Interviewer: The target is a metallophosphoesterase from Paracoccus albus: MTHWYSADLHFGDDGIRRYFGRPFRNIAEMNNAMIDGMATRLKDGDDLWVLGDVADTSSGGEELARTLIERLPGRKHLIRGNHDDAAITSLPWTSQHDLTEITDGSERFVLCHYPLLSWNGARQGALQLFGHVHDRWPGSDRQVNVGVDLWNFAPASAADIVIRAAGQKPLSIADSIEGVG

The starting minibinder is: MLREIPPDPSVDPRVIEEVLEYARRYFPGARNLRVRFRELEGRRLLVAEGELDGEPLRMLVDRDPRR

Structure prediction before any mutation:
């Protein structure tokens, strides 16, 4: 049983596709690539955590989100982002949060759509997972952007995330920011 | 929902400037950066807010990192 993490799908969003140079000829190709990336990995009993910005609902992209939730294996959890309106939040997600903490094997993750400079457990090895900024910042050795733009339009596992974090630049956060000094 | 809350007067102004410096470091194209006090799921946050590439940019600081 595996947890999978993703963010910033933007199903149906042609503007996002063009702006971030997503390597797809059209919206249908983009949507299908992300659905296929999920479908080839998710199994019954798995959990998928989508860290926000799921779809462009002005284009009907919420139907792809419904397919993800209802047709693909596993439980689907939403961490709400700034573009997730009622059409997205009314879908049958297993759970919904603005920010939450989970344990995945030996890892502790703090899940939020936004990058955090400090988070619960940061000094005890908890990693912060986020989206929001697409390809503008991958994170640090303690923070990992799980947005599809940095993950070949497929979800990441905890093992993938730990490897990615280990190769990223160290982050030194002042004690005053963490509230200890 | 990031609800705005009143500024906390106990927060050293240097913390505000440090948060902005981190935001500028990681997002050098960001514009109109400022720090707001917000609440999310009972957590008090400092939020660096601005714009990046024409979109809202937010970077959060959890005031209670030891919970």
């Amino acid at each position: 049983m595996t947890h999978w993490y993703s963010a910033d799908l933007h199903f149906g969003d042609d503007g996002i596709r063009r702006y971030f140079g997503r390597p797809f000829r059209n919206i249908a190709e983009m949507n299908n690539a992300m659905i296929d990336g999920m479908a080839t990995r998710l199994k019954d009993g798995d959990d998928l955590w989508v860290l926000g910005d799921v779809a462009d609902t002005s284009s009907g992209g919420e139907e792809l989100a419904r397919t993800l939730i209802e047709r693909l294996p596993g439980r689907k959890h939403l961490i709400r982002g700034n573009h997730d309106d009622a059409a997205i939040t009314s879908l049958p997600w297993t759970s919904q949060h603005d920010l939450t903490e989970i344990t995945d094997g030996s890892e502790r993750f703090v899940l939020c759509h936004y990058p955090l400079l400090s988070w619960n457990g940061a000094r005890q090895g908890a990693l912060q997972l986020f989206g929001h900024v697409h390809d503008r910042w991958p994170g640090s050795d303690r923070q990992v952007n799980v947005g599809v733009d940095l993950w070949n339009f497929a979800p990441a596992s905890a093992a993938d995330i730990v490897i990615r974090a280990a190769g990223q630049k160290p982050l030194s956060i002042a004690d005053s920011i963490e509230g200890v000094g | 929902m990031l609800r705005e809350i009143p500024p906390d007067p106990s927060v050293d102004p240097r913390v505000i400037e440090e948060v902005l410096e981190y935001a500028r470091r990681y997002f050098p194209g960001a514009r109109n950066l400022r720090v707001r006090f917000r609440e999310l799921e009972g957590r008090r946050l400092l939020v660096a807010e601005g714009e990046l590439d024409g979109e809202p940019l937010r970077m959060l600081v959890d005031r209670d990192p030891r919970r």

Designer: Every structure and binding effect here is computed, and none is measured.

Interviewer: What is the expected effect of binder changes E55R and R58P?

Designer: They are expected to diminish binding greatly, so the start remains our reference. Binder Arg58 lies against target Tyr114 and hydrogen-bonds to it and His132, while Glu55 grazes target His83. The mutant has no reliable placement. Proline lacks a backbone NH and may disrupt this strand.

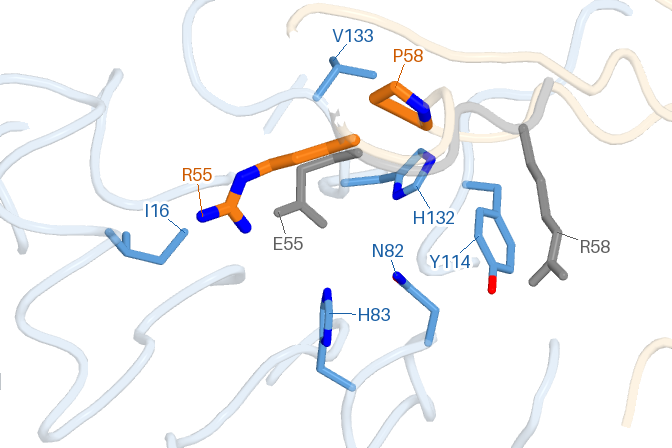
R58P and E55R are overlaid on the earlier pose near target His83, Tyr114 and His132, with old side chains gray, new ones orange and target residues blue. In every panel, a dashed line is a polar contact in that particular model; the text goes by what most predictions agree on, which may be fewer bonds.

Interviewer: Is binding lower or higher after E41D and R58M?

Designer: Predicted to be much lower. In the binder's loop, the shorter Asp41 loses Glu41's hydrogen bonds to the backbone of target Asp98 and Leu99. Met58 still touches target Tyr114 but drops the hydrogen bond to it. Binder Arg43's salt bridge to target Glu101 also goes.

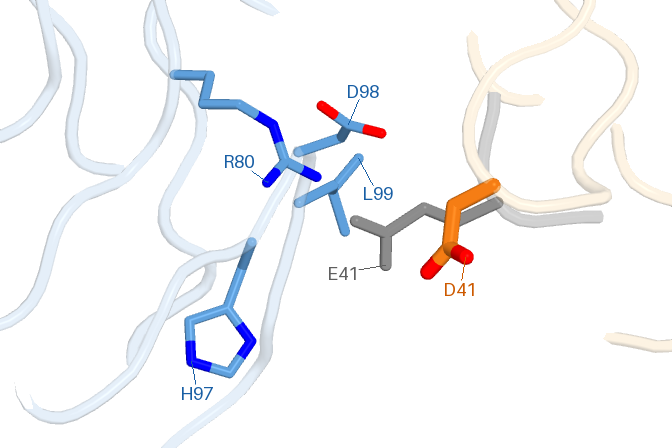
E41D is shown with target Arg80, Asp98 and Leu99.

Interviewer: Tighter or looser after Y26L and R58H?

Designer: Tighter, in the prediction, so this becomes the reference. Leu26, on the binder's helix, keeps tyrosine's contacts with target Trp137 and Leu171. His58 gives up the hydrogen bond to target Tyr114 but adds packing and a hydrogen bond with His132. A compact polar ring may suit that spot, though either change could be responsible.

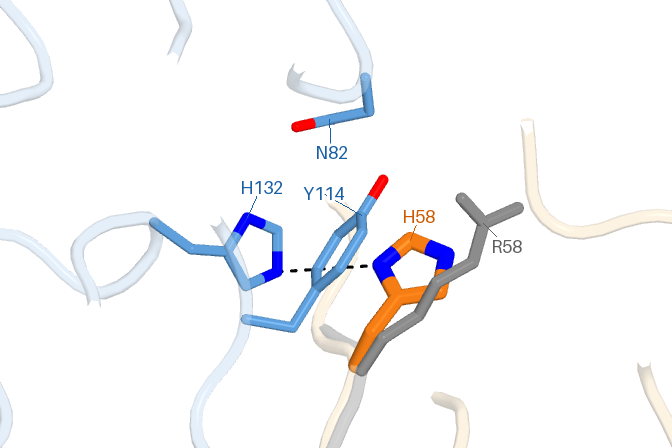
R58H is shown with target Tyr114 and His132.

Interviewer: What is the expected outcome of M59L and D62N?

Designer: Probably improved binding, and both carry forward. These binder strand positions keep their partners, target Pro115 and Leu117 for Leu59 and Ser118 for Asn62. Binder Pro65 newly meets target Trp119, but the contacts leave the gain largely unexplained.

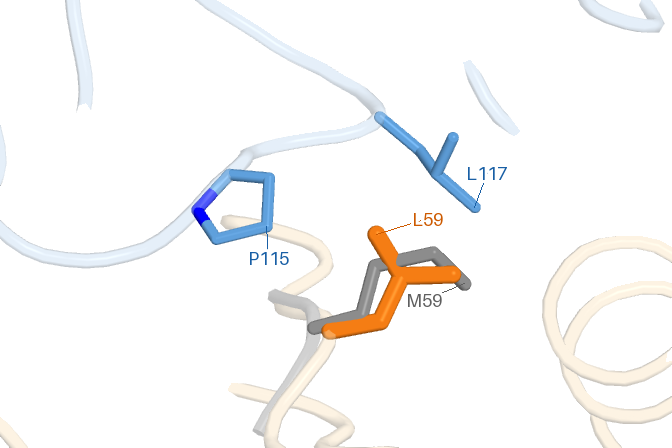
M59L is shown with target Pro115 and Leu117.

Interviewer: What should R43A and L46R do to binding?

Designer: They are expected to weaken it sharply. On the binder's second strand, Ala43 cannot reach target Leu99 as arginine does, and position 46 makes no lasting contact either way. Binder Pro65 also leaves target Trp119. Uncovering Leu99 may be part of the cost.

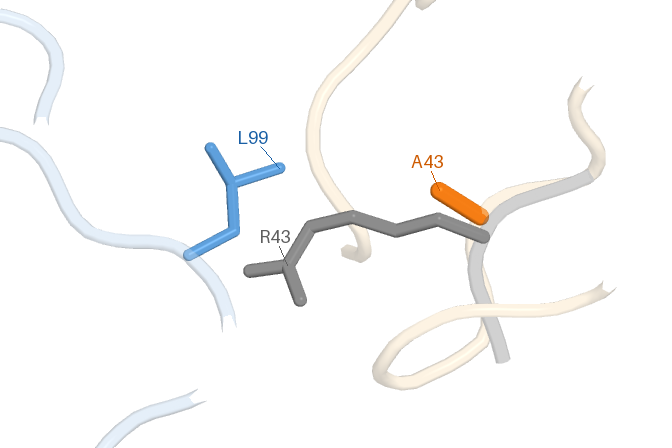
R43A is shown with target Leu99.

Interviewer: Lower or higher with D53F and E55W?

Designer: Far lower, by prediction. Binder Phe53 forfeits aspartate's salt bridge to target Arg136 and side-chain hydrogen bond to Tyr19. Trp55, unlike glutamate, nestles against target Ile16, Tyr19, Phe20 and His134. But binder Tyr22 and Leu26 lose target Leu171, so the new bulk may disturb the helix's seating.

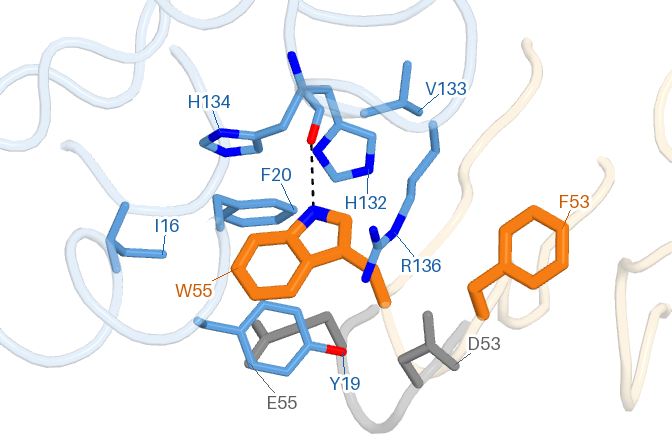
E55W and D53F are shown with target Ile16, Tyr19, Phe20, His134 and Arg136.

Interviewer: Tighter or looser with H58T and D64F?

Designer: Modelled as looser. Binder Thr58 keeps its backbone bond to target His132 but loses histidine's packing and extra hydrogen bond there, which may matter. In the binder's tail, Phe64 only brushes target Val180, where aspartate had no stable partner.

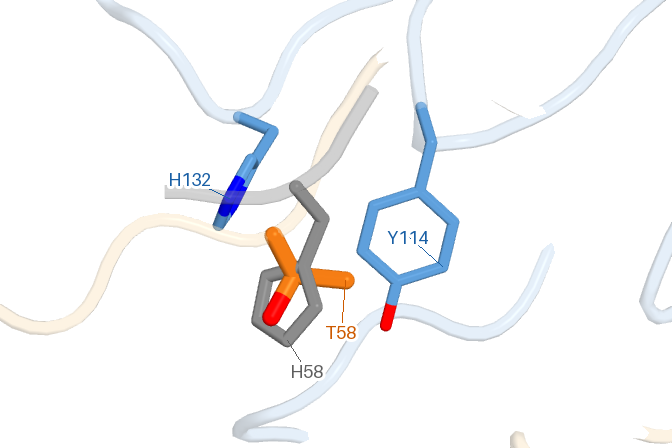
H58T is shown with target Tyr114 and His132.

Interviewer: What outcome do you expect from L26W and E41D?

Designer: Probably much diminished binding. Binder Trp26 adds target Leu117 to leucine's contacts, but binder Tyr22 loses target Leu171, which suggests crowding. Asp41 also loses the salt bridge to target Arg80 that Glu41 makes in this reference.

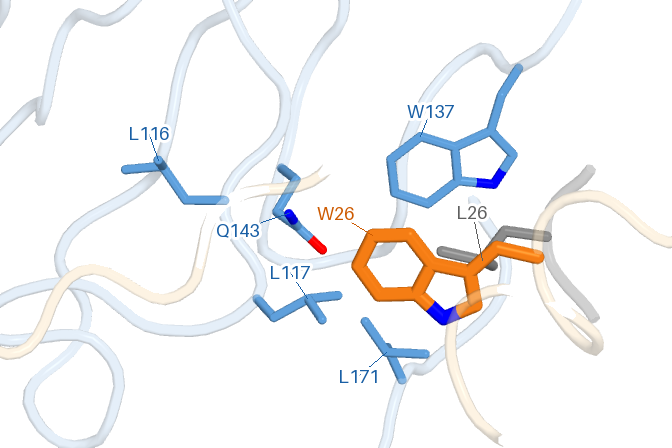
L26W is shown with target Leu117, Trp137 and Leu171.

Interviewer: What is the expected effect of E18G and L59F?

Designer: A large predicted drop. Binder Gly18 loses glutamate's hydrogen bond to target Ser176, and glycine tends to destabilize helices. Phe59 touches the same target residues as leucine, Pro115 and Leu117, so its bulk brings no new partner.

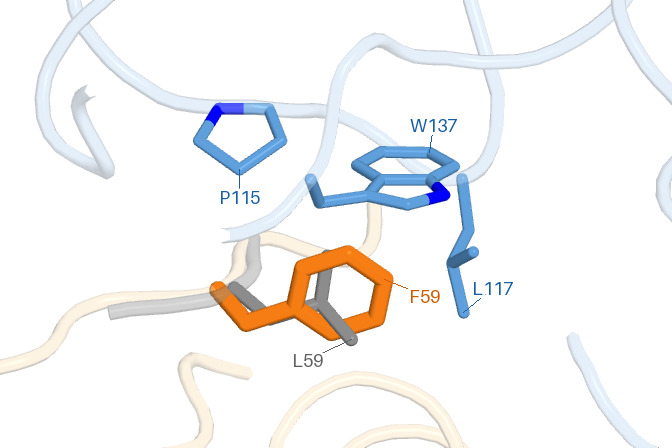
L59F is shown with target Pro115, Leu117 and Trp137.

Interviewer: Is binding lower or higher after R43Y and L59Y?

Designer: Computed to be lower. Binder Tyr43 retains target Leu99 and adds a hydrogen bond to Glu101, while Tyr59 adds target Leu116. Binder Pro65 loses target Trp119, however. The local gains don't explain the result, though both mutants with a ring at 59 fare poorly.

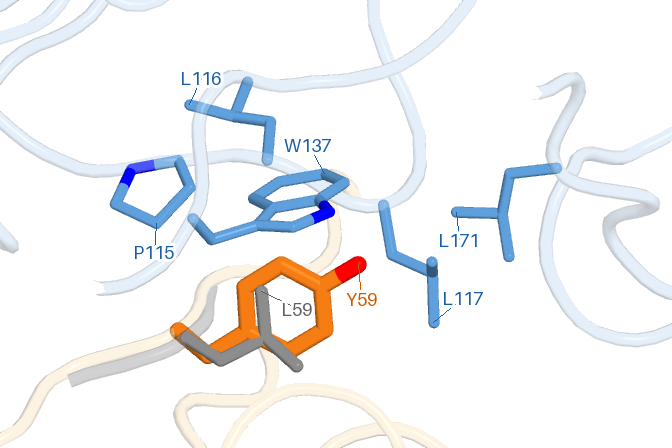
L59Y is shown with target Pro115, Leu116 and Leu117.

Interviewer: Tighter or looser after V19F and E41D?

Designer: Looser, the prediction says. On the binder's helix, Phe19 trades valine's contact with target Ile177 for Leu117. Asp41 again loses target Arg80 while staying near the like-charged Asp98. I can't apportion the loss between them.

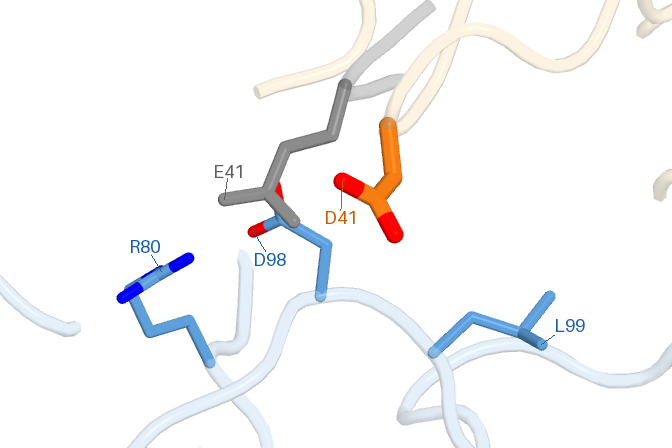
E41D is shown with target Arg80, Asp98 and Leu99.

Interviewer: What is the expected outcome of R63Q and P65I?

Designer: Probably unchanged binding, so the reference stays. Binder Gln63 rests against target Val180, which arginine only skims, and Ile65 adds target Ser118 and Glu178 to proline's Trp119. The added tail contacts seem to bring little.

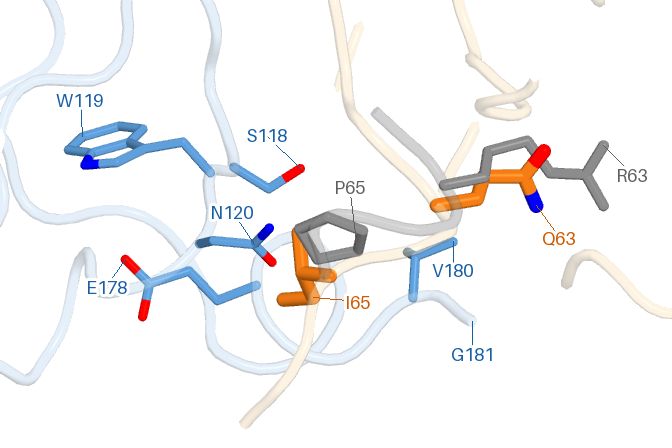
P65I and R63Q are shown with target Ser118, Trp119, Glu178 and Val180.

Interviewer: And the effect of V61I and R63V?

Designer: They are expected to diminish binding. Binder Val63 gains firmer contact with target Val180, but Ile61 keeps only Ile177 of valine's target partners, losing Leu117. Even one added carbon may fit this strand position less well.

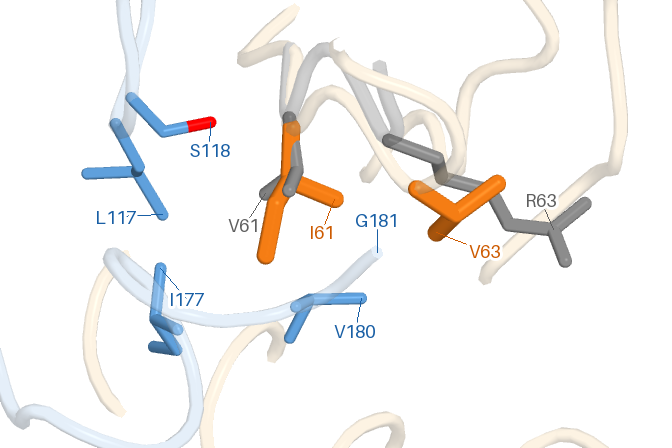
V61I and R63V are shown with target Leu117, Ile177 and Val180.

Interviewer: Lower or higher with L57Q and R63H?

Designer: Much lower in the model, and the binder shifts. Its His63 swaps target Val180 for a hydrogen bond to Ser118's backbone, while Gln57, like leucine, only skims the target around His132. Binder His58 loses a hydrogen bond to target His132, and Leu59 leaves target Pro115 and Leu117. Unseating that strand plausibly outweighs the new bond.

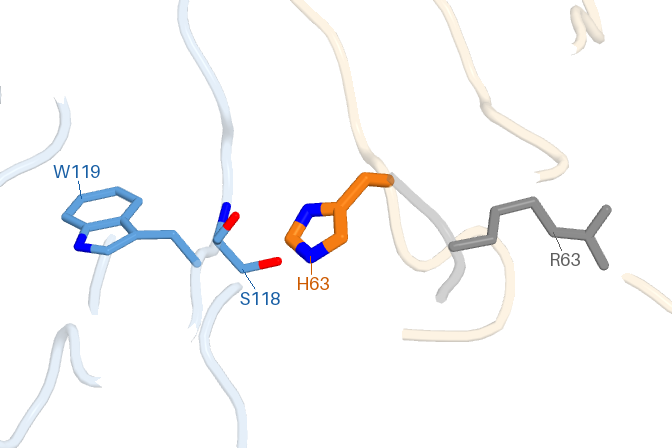
R63H is shown with target Ser118 and Trp119, with the old binder overlaid on the new pose.

Interviewer: Tighter or looser with D53F and E55Y?

Designer: Neither, really, as predicted. Binder Phe53 again gives up the salt bridge to target Arg136. Tyr55 gains contacts with target Tyr19, Phe20 and His134, including a hydrogen bond to His134, which may compensate. This mutant differs from the earlier Phe53 one only at 55, so tyrosine seems to suit that site better than tryptophan.

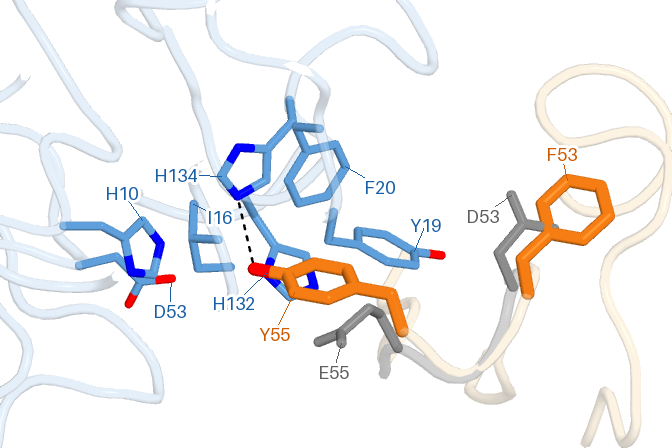
E55Y and D53F are shown with target Tyr19, Phe20 and His134.

Interviewer: What outcome is expected from R43Q and P65A?

Designer: Probably improved binding, making this the reference. Binder Gln43 preserves the contact with target Leu99, and binder Glu41 now joins it. Ala65 touches target Ser118 as well as Trp119, perhaps because the tail settles closer. Isoleucine reached both in a mutant with no predicted gain, so those contacts alone don't explain it.

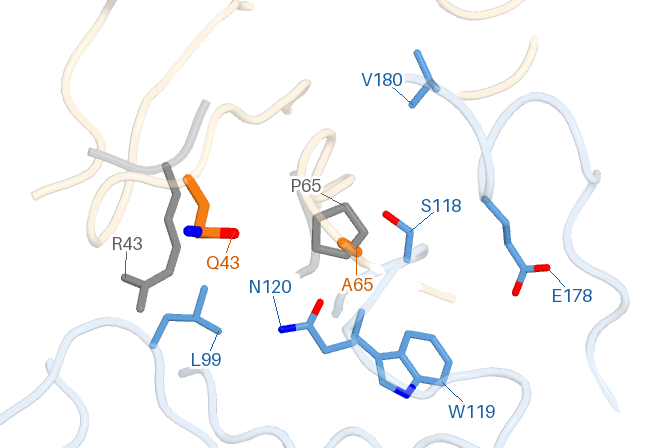
P65A and R43Q are shown with target Leu99, Ser118 and Trp119.

Interviewer: What is the expected effect of E41D and R66E?

Designer: Essentially none is expected, so neither is kept. Binder Asp41 loses its bonds to target Arg80 and Asp98. In the tail, Glu66 gains packing against target Asn120 but loses the backbone pairing with Gly121. Either Asp41 is tolerable here or Glu66 offsets it.

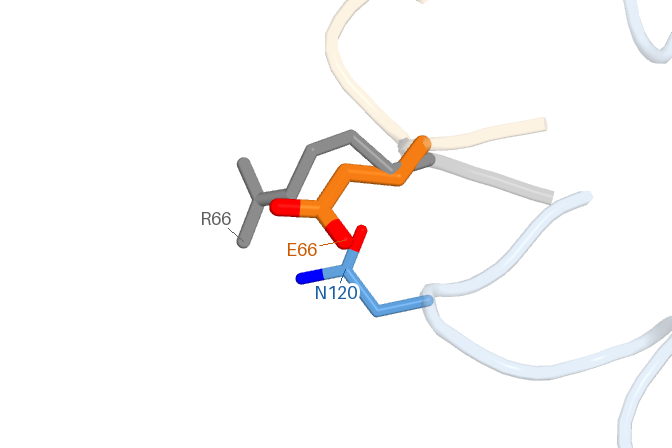
R66E is shown with target Asn120.

Interviewer: Which design is best overall?

Designer: The one carrying Y26L, R43Q, R58H, M59L, D62N and P65A, predicted to bind far better than the start, with a confidently modelled interface: MLREIPPDPSVDPRVIEEVLEYARRLFPGARNLRVRFRELEGQRLLVAEGELDGEPLHLLVNRDARR

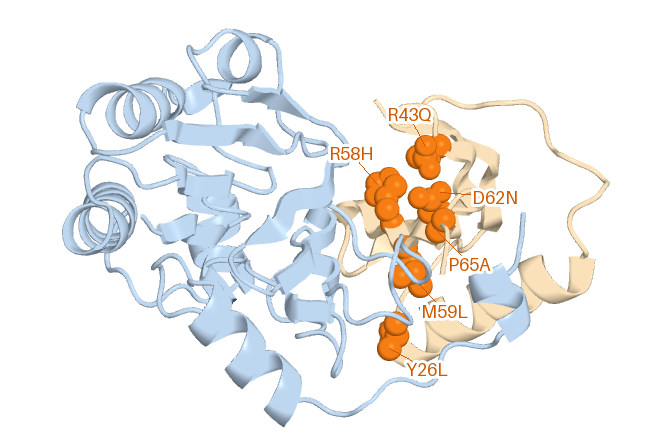
The final complex has the target in pale blue, the binder in pale orange and side chains that differ from the start as orange spheres.

Interviewer: So what does this target want from a binder?

Designer: The predictions favor a strand whose backbone pairs with target Pro115 and Leu117 through binder Leu60. Beside it they favor histidine at 58 for target Tyr114 and His132, and modest aliphatic side chains at 59 and 61.

On the binder's helix and the adjoining loop, Val19, Tyr22, Leu26 and Phe27 cover a hydrophobic surface that includes target Leu117, Trp137, Leu171 and Ile177, while Glu18 bonds to target Ser176. At the edges, the favored design has Glu41 reaching target Arg80, Gln43 against target Leu99, Asp53 paired with target Arg136, and a small Ala65 beside target Trp119.

The predictions argue against proline at 58, glycine at 18, alanine at 43, tryptophan at 26 or 55, and aromatic rings at 19 or 59. Aspartate at 41 never appears in an improved mutant. Since changes come in pairs, most single-position preferences remain inferences, but extra contacts repeatedly fail to improve predicted binding when established ones are lost.